Designing a minibinder for a DUF952 domain-containing protein

Target sequence: MALIFHLTYKDAWEAAKPTGEYAAPSLVEEGFIHCSKDIPQLLKVSARLYPGDANLLVLDVDLDKLNSPIKEEPSRSGEIYPHIYGMLNADAVVRERVLKVDADGQHFLEV

Starting binder, 78 residues: QEELERFLGLDEPTLRRLRDRALQSIVSTLMYARRRGNEEAVRILKAIAADVKNAFDIIQAIRERRRRRRGGRRRRQQ

Co-folded model of the target and the binder:
Amino acid sequence: MALIFHLTYKDAWEAAKPTGEYAAPSLVEEGFIHCSKDIPQLLKVSARLYPGDANLLVLDVDLDKLNSPIKEEPSRSGEIYPHIYGMLNADAVVRERVLKVDADGQHFLEV
Amino acid sequence: QEELERFLGLDEPTLRRLRDRALQSIVSTLMYARRRGNEEAVRILKAIAADVKNAFDIIQAIRERRRRRRGGRRRRQQ
């Protein structure tokens, strides 16, 4: 199973899930949804953009179930990130995990 | 203008959260309109999203200018 990971707010996913599809604001603004190739890459994004935020979810996206195409593209740092060019169909999300915050304010996922 | 001063007093993570939540709400409504085939609503909602983004960009630019005059050092975030 080939997976990519999307960082979102808990309430944004809860609102989208019953509709069968999800869109991040970047889809309208940039034409794609930002994802990460692995958890270390996702944790870099969470630490940079949302330090200490306890309202985040990590969505595991199964590429075999995803209806929209992906493209691997460089970020501002030059690191390659997968981007979903279209809606994220909800049934491609195979796991939801709360992104936890430790005593030092650092994001982590429980095993 | 009282609303503007309130936003200018918020820290950057809080402003980012408010921006993200506002834009997400608009995008969710846009997707609903698209599913119903309402092209006019889709067009209007795209324009609203652009206006909201622009308003938050302006707020950030003003905050940046005030911070530079006060400090003169690099922002904590790179």

The site on this DUF952 protein includes a nonpolar patch around Ala23, Pro25 and Val28, two tyrosines, Tyr9 and Tyr50, and the acidic Asp11, Glu21 and Glu29. The binder meets it mainly with helix 2, joined by helix 3. All structures here are models, and every effect on binding is computed from them, not measured. Each round makes one mutation in the working design, the best binder so far.

1. What does Ala49Phe do to binding? It is predicted to strengthen it greatly. The alanine, on binder helix 3, makes no steady contact, whereas phenylalanine packs against the target's Pro25, Val28 and Glu29. The ring probably covers nonpolar surface that a methyl group cannot reach. Phe49 enters the working design.

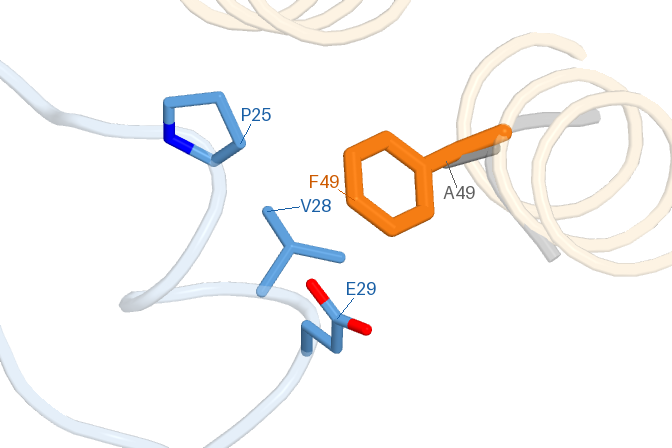
Ala49Phe, with the old side chain in gray, the new one in orange and the target's Pro25, Val28 and Glu29 in blue. Throughout, dashed lines are the polar contacts of just the one model drawn; the text goes by what most predictions agree on, which may be fewer bonds.

2. Is Tyr32Arg likely to gain or lose affinity? It is expected to gain a great deal. Tyrosine at this helix 2 position has no lasting contact, but arginine hydrogen-bonds to the target's Thr19 and forms a salt bridge with its Glu21, a plausible source of the gain. Elsewhere, binder Asp20 and Met31 add packing, while Arg21 loses its salt bridge to the target's Asp11. Arg32 is carried forward.

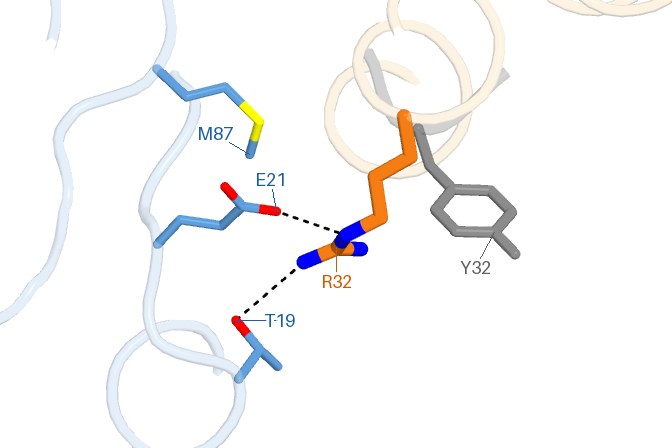
Tyr32Arg beside target Thr19, Glu21 and Met87, with the old binder laid onto the new pose.

3. Does Pro13Asn sacrifice binding strength? No, predicted strength is preserved. The helix 2 proline only grazes the target's Asp53. Asparagine packs against that residue and hydrogen-bonds to the backbone of target Pro51, yet these additions bring no clear benefit. Pro13 stays.

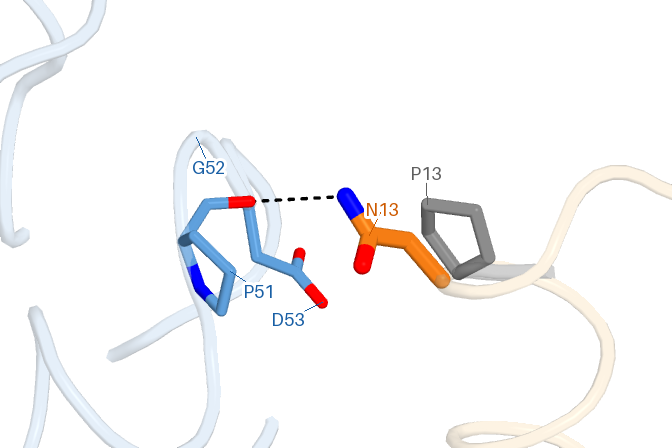
Pro13Asn near target Pro51, Gly52 and Asp53.

4. How is binding affected by Phe49Leu? Very negatively, in the model. Leucine keeps the target's Val28 but lets go of Pro25 and Glu29, suggesting that it is too small to span the patch. Nearby, binder Leu30 picks up target Val28, and binder Val27 loses target Leu27. Phe49 is retained.

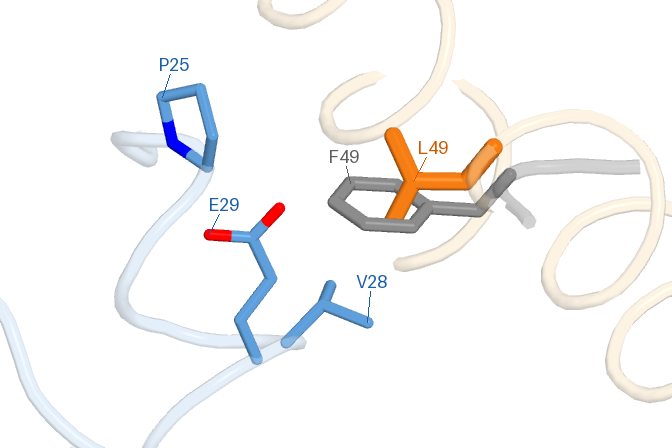
Phe49Leu with target Pro25, Val28 and Glu29.

5. What does Met31Phe do to binding? Nothing notable; predicted binding holds steady. Both side chains pack from helix 2 against the target's Leu27 and Met87, so this spot seems to accept either a flexible nonpolar chain or a ring. The working design keeps methionine.

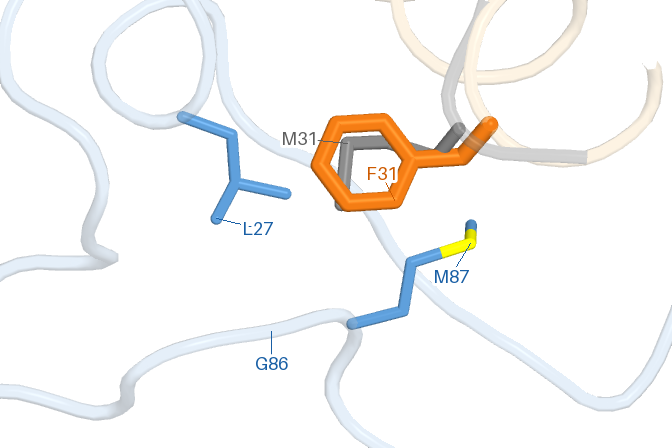
Met31Phe beside target Leu27, Gly86 and Met87.

6. Is Phe49Trp likely to gain or lose affinity? It is likely to lose some. Tryptophan still reaches the target's Val28 and Glu29 but misses Pro25, as alanine and leucine do. Shape therefore appears to matter more than bulk, and phenylalanine remains.

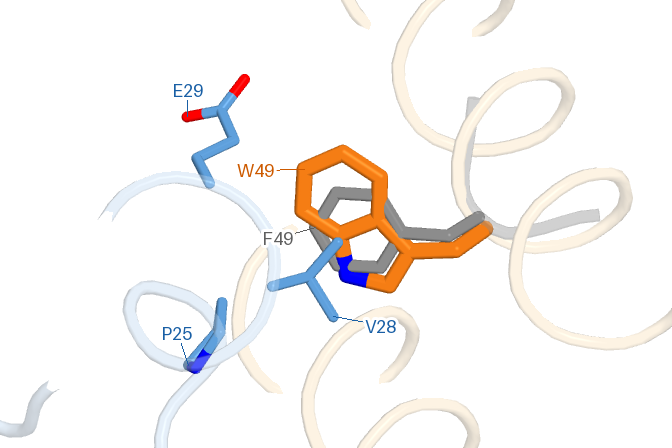
Phe49Trp against target Pro25, Val28 and Glu29.

7. Does Leu23Phe sacrifice binding strength? Yes, the predicted loss is large. Leucine and phenylalanine both pack from helix 2 onto the target's Pro25, so the contacts do not explain the difference. Leu23 stays.

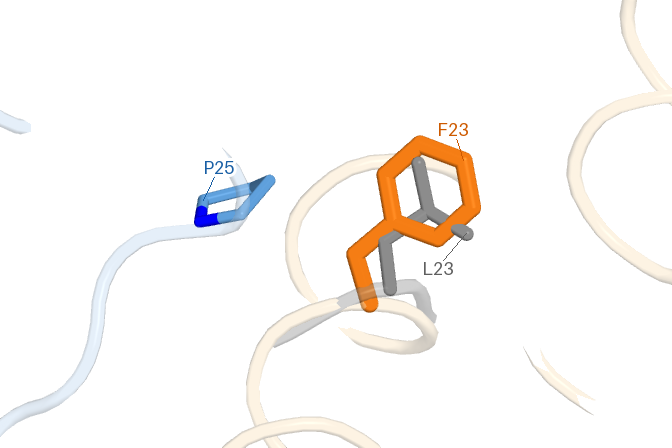
Leu23Phe next to target Pro25.

8. How is binding affected by Gln24Ile? It is predicted to suffer badly. Glutamine, on helix 2, packs against the target's Ala12 and hydrogen-bonds to the backbone of both Ala12 and Ala23. Isoleucine cannot make those bonds, the likely cause, and rests on Pro25 instead. Binder Arg21 regains its salt bridge and Asp20 loses target Pro25. Glutamine is kept.

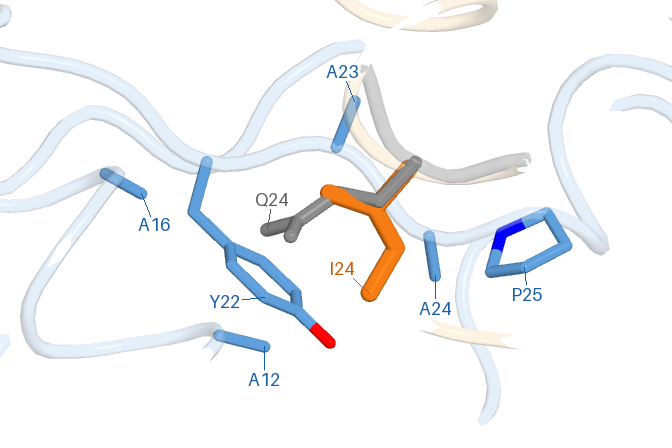
Gln24Ile among target Ala12, Ala16, Tyr22, Ala23, Ala24 and Pro25.

9. What does Gln24Trp do to binding? It sharply weakens it in the prediction. Tryptophan packs widely, against the target's Tyr9, Ala12 and the stretch from Tyr22 to Pro25, but both backbone hydrogen bonds vanish. The pose shifts, and binder Arg16 trades target Tyr9 and Asp53 for Leu49. Broad packing seems a poor substitute for glutamine's amide, so Gln24 remains.

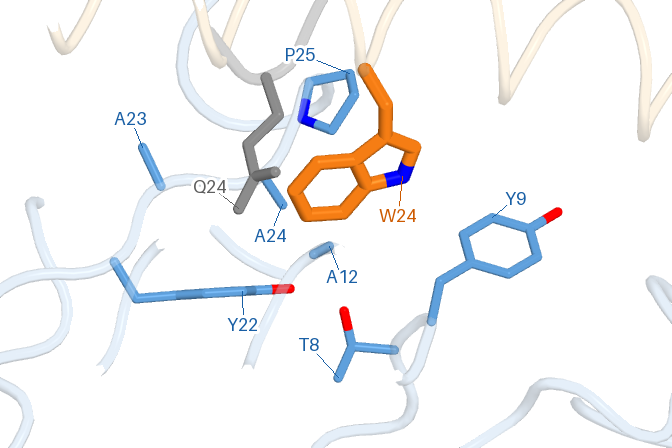
Gln24Trp with target Thr8, Tyr9, Ala12 and Tyr22 through Pro25.

10. Is Arg21Asp likely to gain or lose affinity? A heavy loss is expected. Arginine lies on helix 2 against the target's Asp11 and Ala12, while aspartate holds no steady contact, perhaps because it is short and repelled by Asp11. Binder Arg16, Arg17 and Asp20 also shed contacts. Arg21 stays.

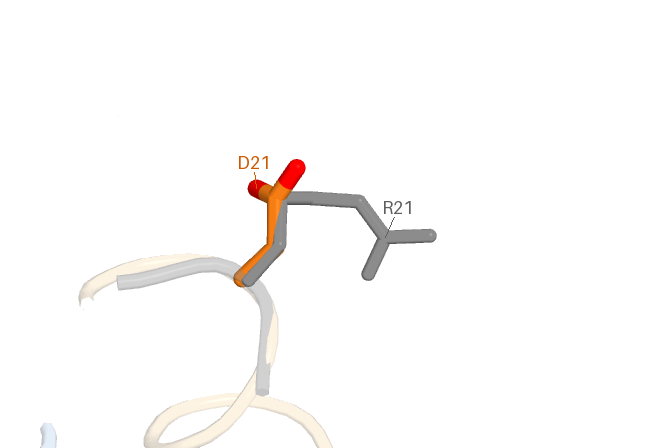
Arg21Asp, with the old binder laid onto the new pose and no target residue close enough to draw.

11. Does Arg16Ile sacrifice binding strength? Yes, a great deal in the model. This helix 2 arginine hydrogen-bonds to the target's Tyr9, packs on Tyr50 and forms a salt bridge with Asp53. Isoleucine merely brushes target Leu49. The pose also shifts, with binder Arg17 leaving target Asp11 and Asn55 for Asp53, and this wider rearrangement may account for the loss. Arg16 is kept.

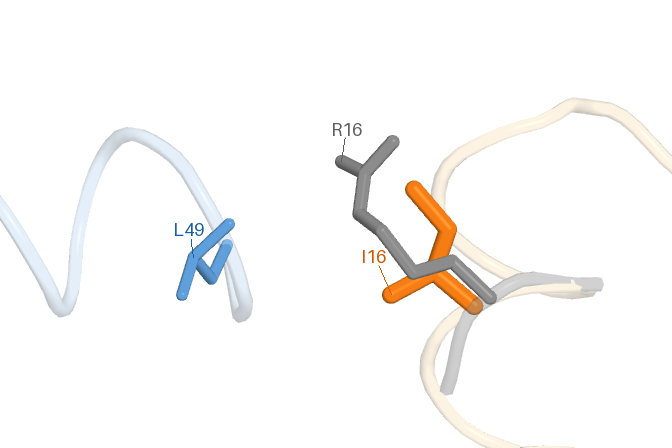
Arg16Ile near target Leu49, with the old binder laid onto the new pose.

12. How is binding affected by Ser28Ala? Hardly at all, by prediction. Both residues make only glancing contact from helix 2 with the target's Ala23 and Met87, so the hydroxyl appears dispensable. The working design is unchanged.

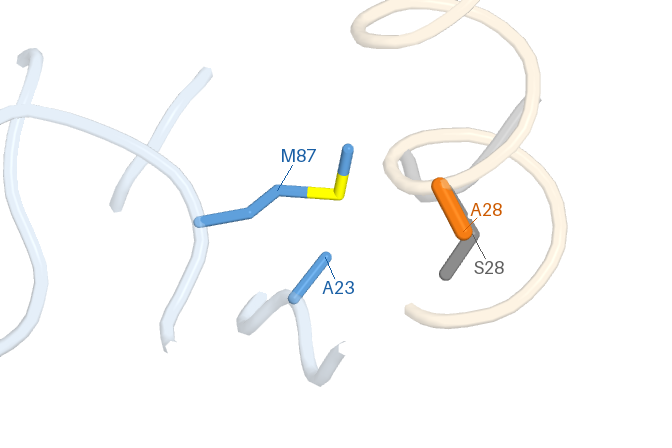
Ser28Ala near target Ala23 and Met87.

13. What does Met31Arg do to binding? It is predicted to weaken it severely, and the variant has no reliable pose from which to read contacts. Methionine and phenylalanine both suit the target's nonpolar Leu27 and Met87, so a charge may be unwelcome there. Met31 stays.

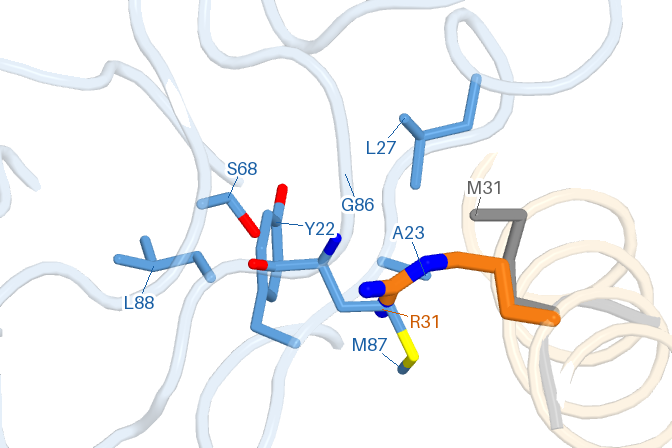
Met31Arg laid onto the earlier design's pose, near target Tyr22, Ala23, Leu27 and Met87.

14. Is Val27Leu likely to gain or lose affinity? It is likely to lose much of it. The helix 2 valine nestles against the target's Ala23, Leu27 and Val28. With leucine the model finds no trustworthy pose, so crowding by the longer side chain is only a guess. Valine is retained.

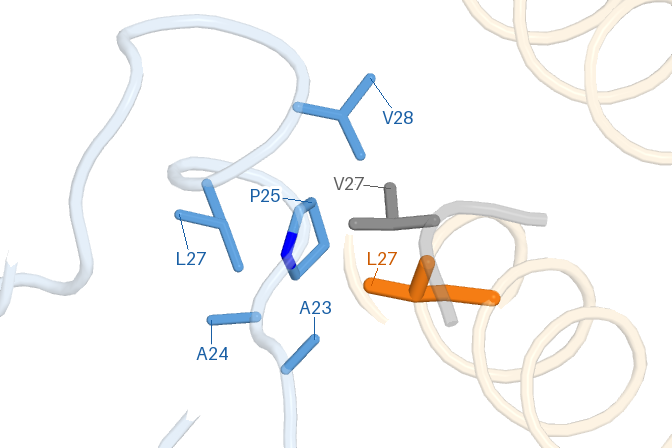
Val27Leu with target Ala23, Ala24, Pro25, Leu27 and Val28.

15. Does Asp20Ser sacrifice binding strength? No, it is preserved in the prediction. Aspartate packs from helix 2 against the target's Tyr9 and Pro25, and serine keeps only Tyr9. Neither the charge nor the Pro25 contact seems essential here. With nothing gained, Asp20 remains.

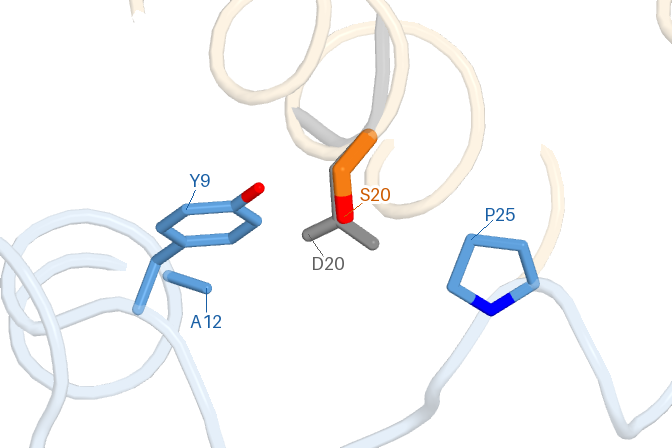
Asp20Ser beside target Tyr9, Ala12 and Pro25.

16. How is binding affected by Lys53Tyr? Very negatively, the model suggests. The helix 3 lysine packs against the target's Glu29, where a flexible, positive side chain is a natural partner. Tyrosine offers neither property, but its pose is too uncertain to confirm that explanation. Lys53 stays.

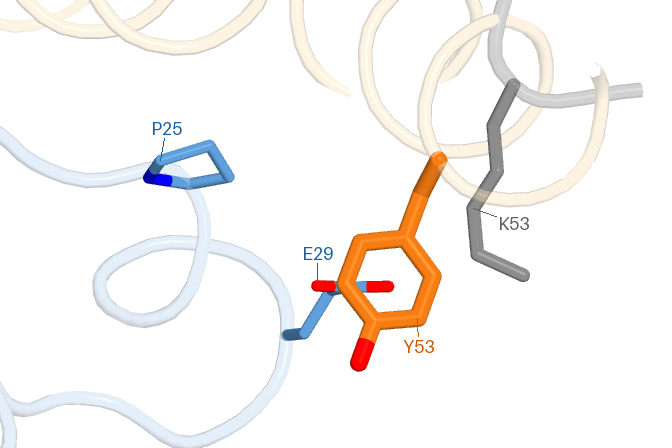
Lys53Tyr laid onto the earlier design's pose, near target Pro25 and Glu29.

17. What does Arg16Glu do to binding? Nothing notable is predicted. Glutamate gives up arginine's contacts with the target's Tyr50 and Asp53 and only skims Tyr9. Those interactions therefore seem dispensable, and the isoleucine penalty more likely reflects its shifted pose or its branched, nonpolar character. The working design keeps Arg16.

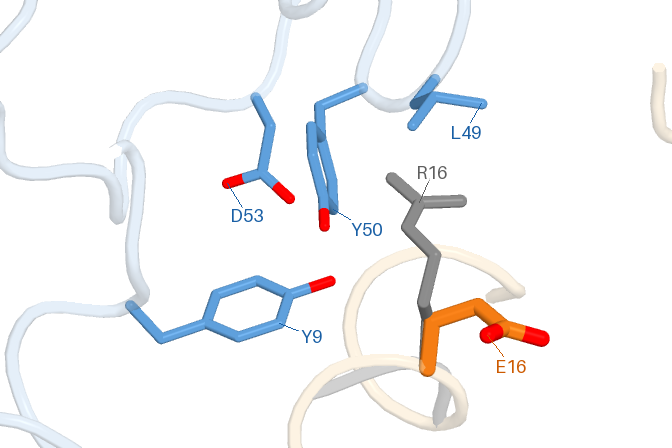
Arg16Glu with target Tyr9, Leu49, Tyr50 and Asp53.

18. Is Arg21Tyr likely to gain or lose affinity? It is likely to lose affinity, though less than with aspartate. Tyrosine keeps the packing on the target's Asp11 and Ala12 and adds Ala15. The order of arginine, then tyrosine, then aspartate suggests that positive charge helps near Asp11, even without a steady salt bridge. Arg21 remains.

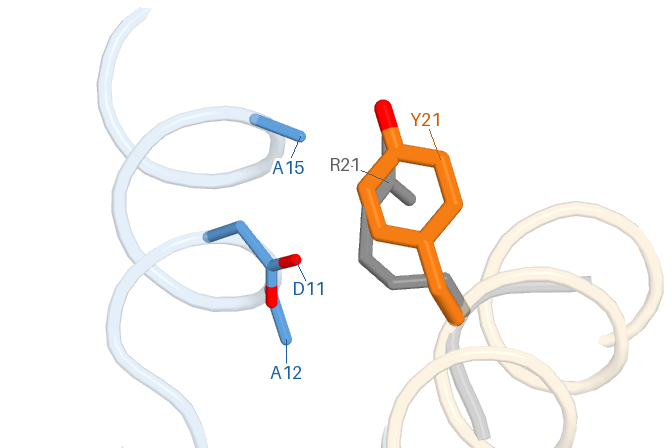
Arg21Tyr against target Asp11, Ala12 and Ala15.

19. Does Ser28Thr sacrifice binding strength? No, predicted strength holds. Threonine lightly touches the target's Ala23 and loses serine's faint contact with Met87. As with alanine, a small residue seems to be enough, and Ser28 stays.

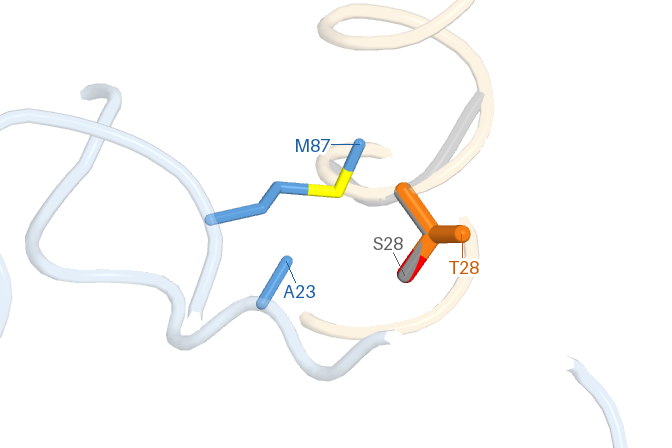
Ser28Thr near target Ala23 and Met87.

The best design overall carries Ala49Phe and Tyr32Arg. It is predicted to bind far better than the starting binder, with a confidently modelled interface.

Final sequence: QEELERFLGLDEPTLRRLRDRALQSIVSTLMRARRRGNEEAVRILKAIFADVKNAFDIIQAIRERRRRRRGGRRRRQQ

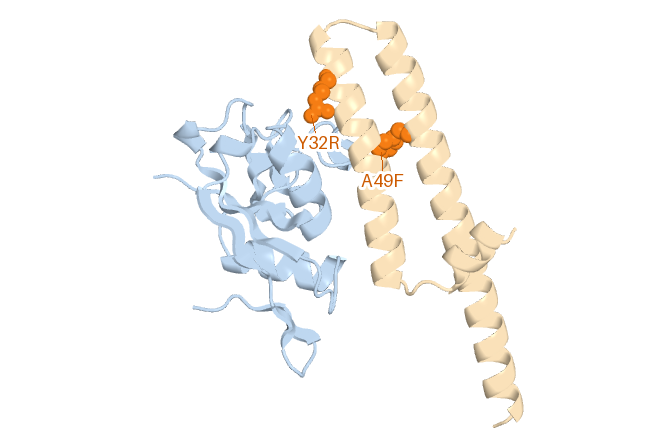
The final complex, with the target in pale blue, the binder in pale orange and the side chains that differ from the start as orange spheres.

What does this target want from a binder? The predictions favor closely fitted nonpolar side chains over the target's patch from Ala23 to Val28. That means phenylalanine at binder position 49, leucine at 23, valine at 27, and methionine or phenylalanine at 31. Around these, they favor Gln24 for hydrogen bonds to the target's backbone, and positive residues facing its acids: binder Arg32 at Glu21, Arg21 near Asp11, and Lys53 at Glu29.

The binder has more freedom at position 13 (proline or asparagine), 16 (arginine or glutamate), 20 (aspartate or serine) and 28 (serine, alanine or threonine). The predictions argue against larger residues at 23 and 27, leucine or tryptophan at 49, nonpolar replacements at 24, arginine at 31, isoleucine at 16, and giving up the positive residue at 21 or 53. In these models, extra contacts alone do not make a better design.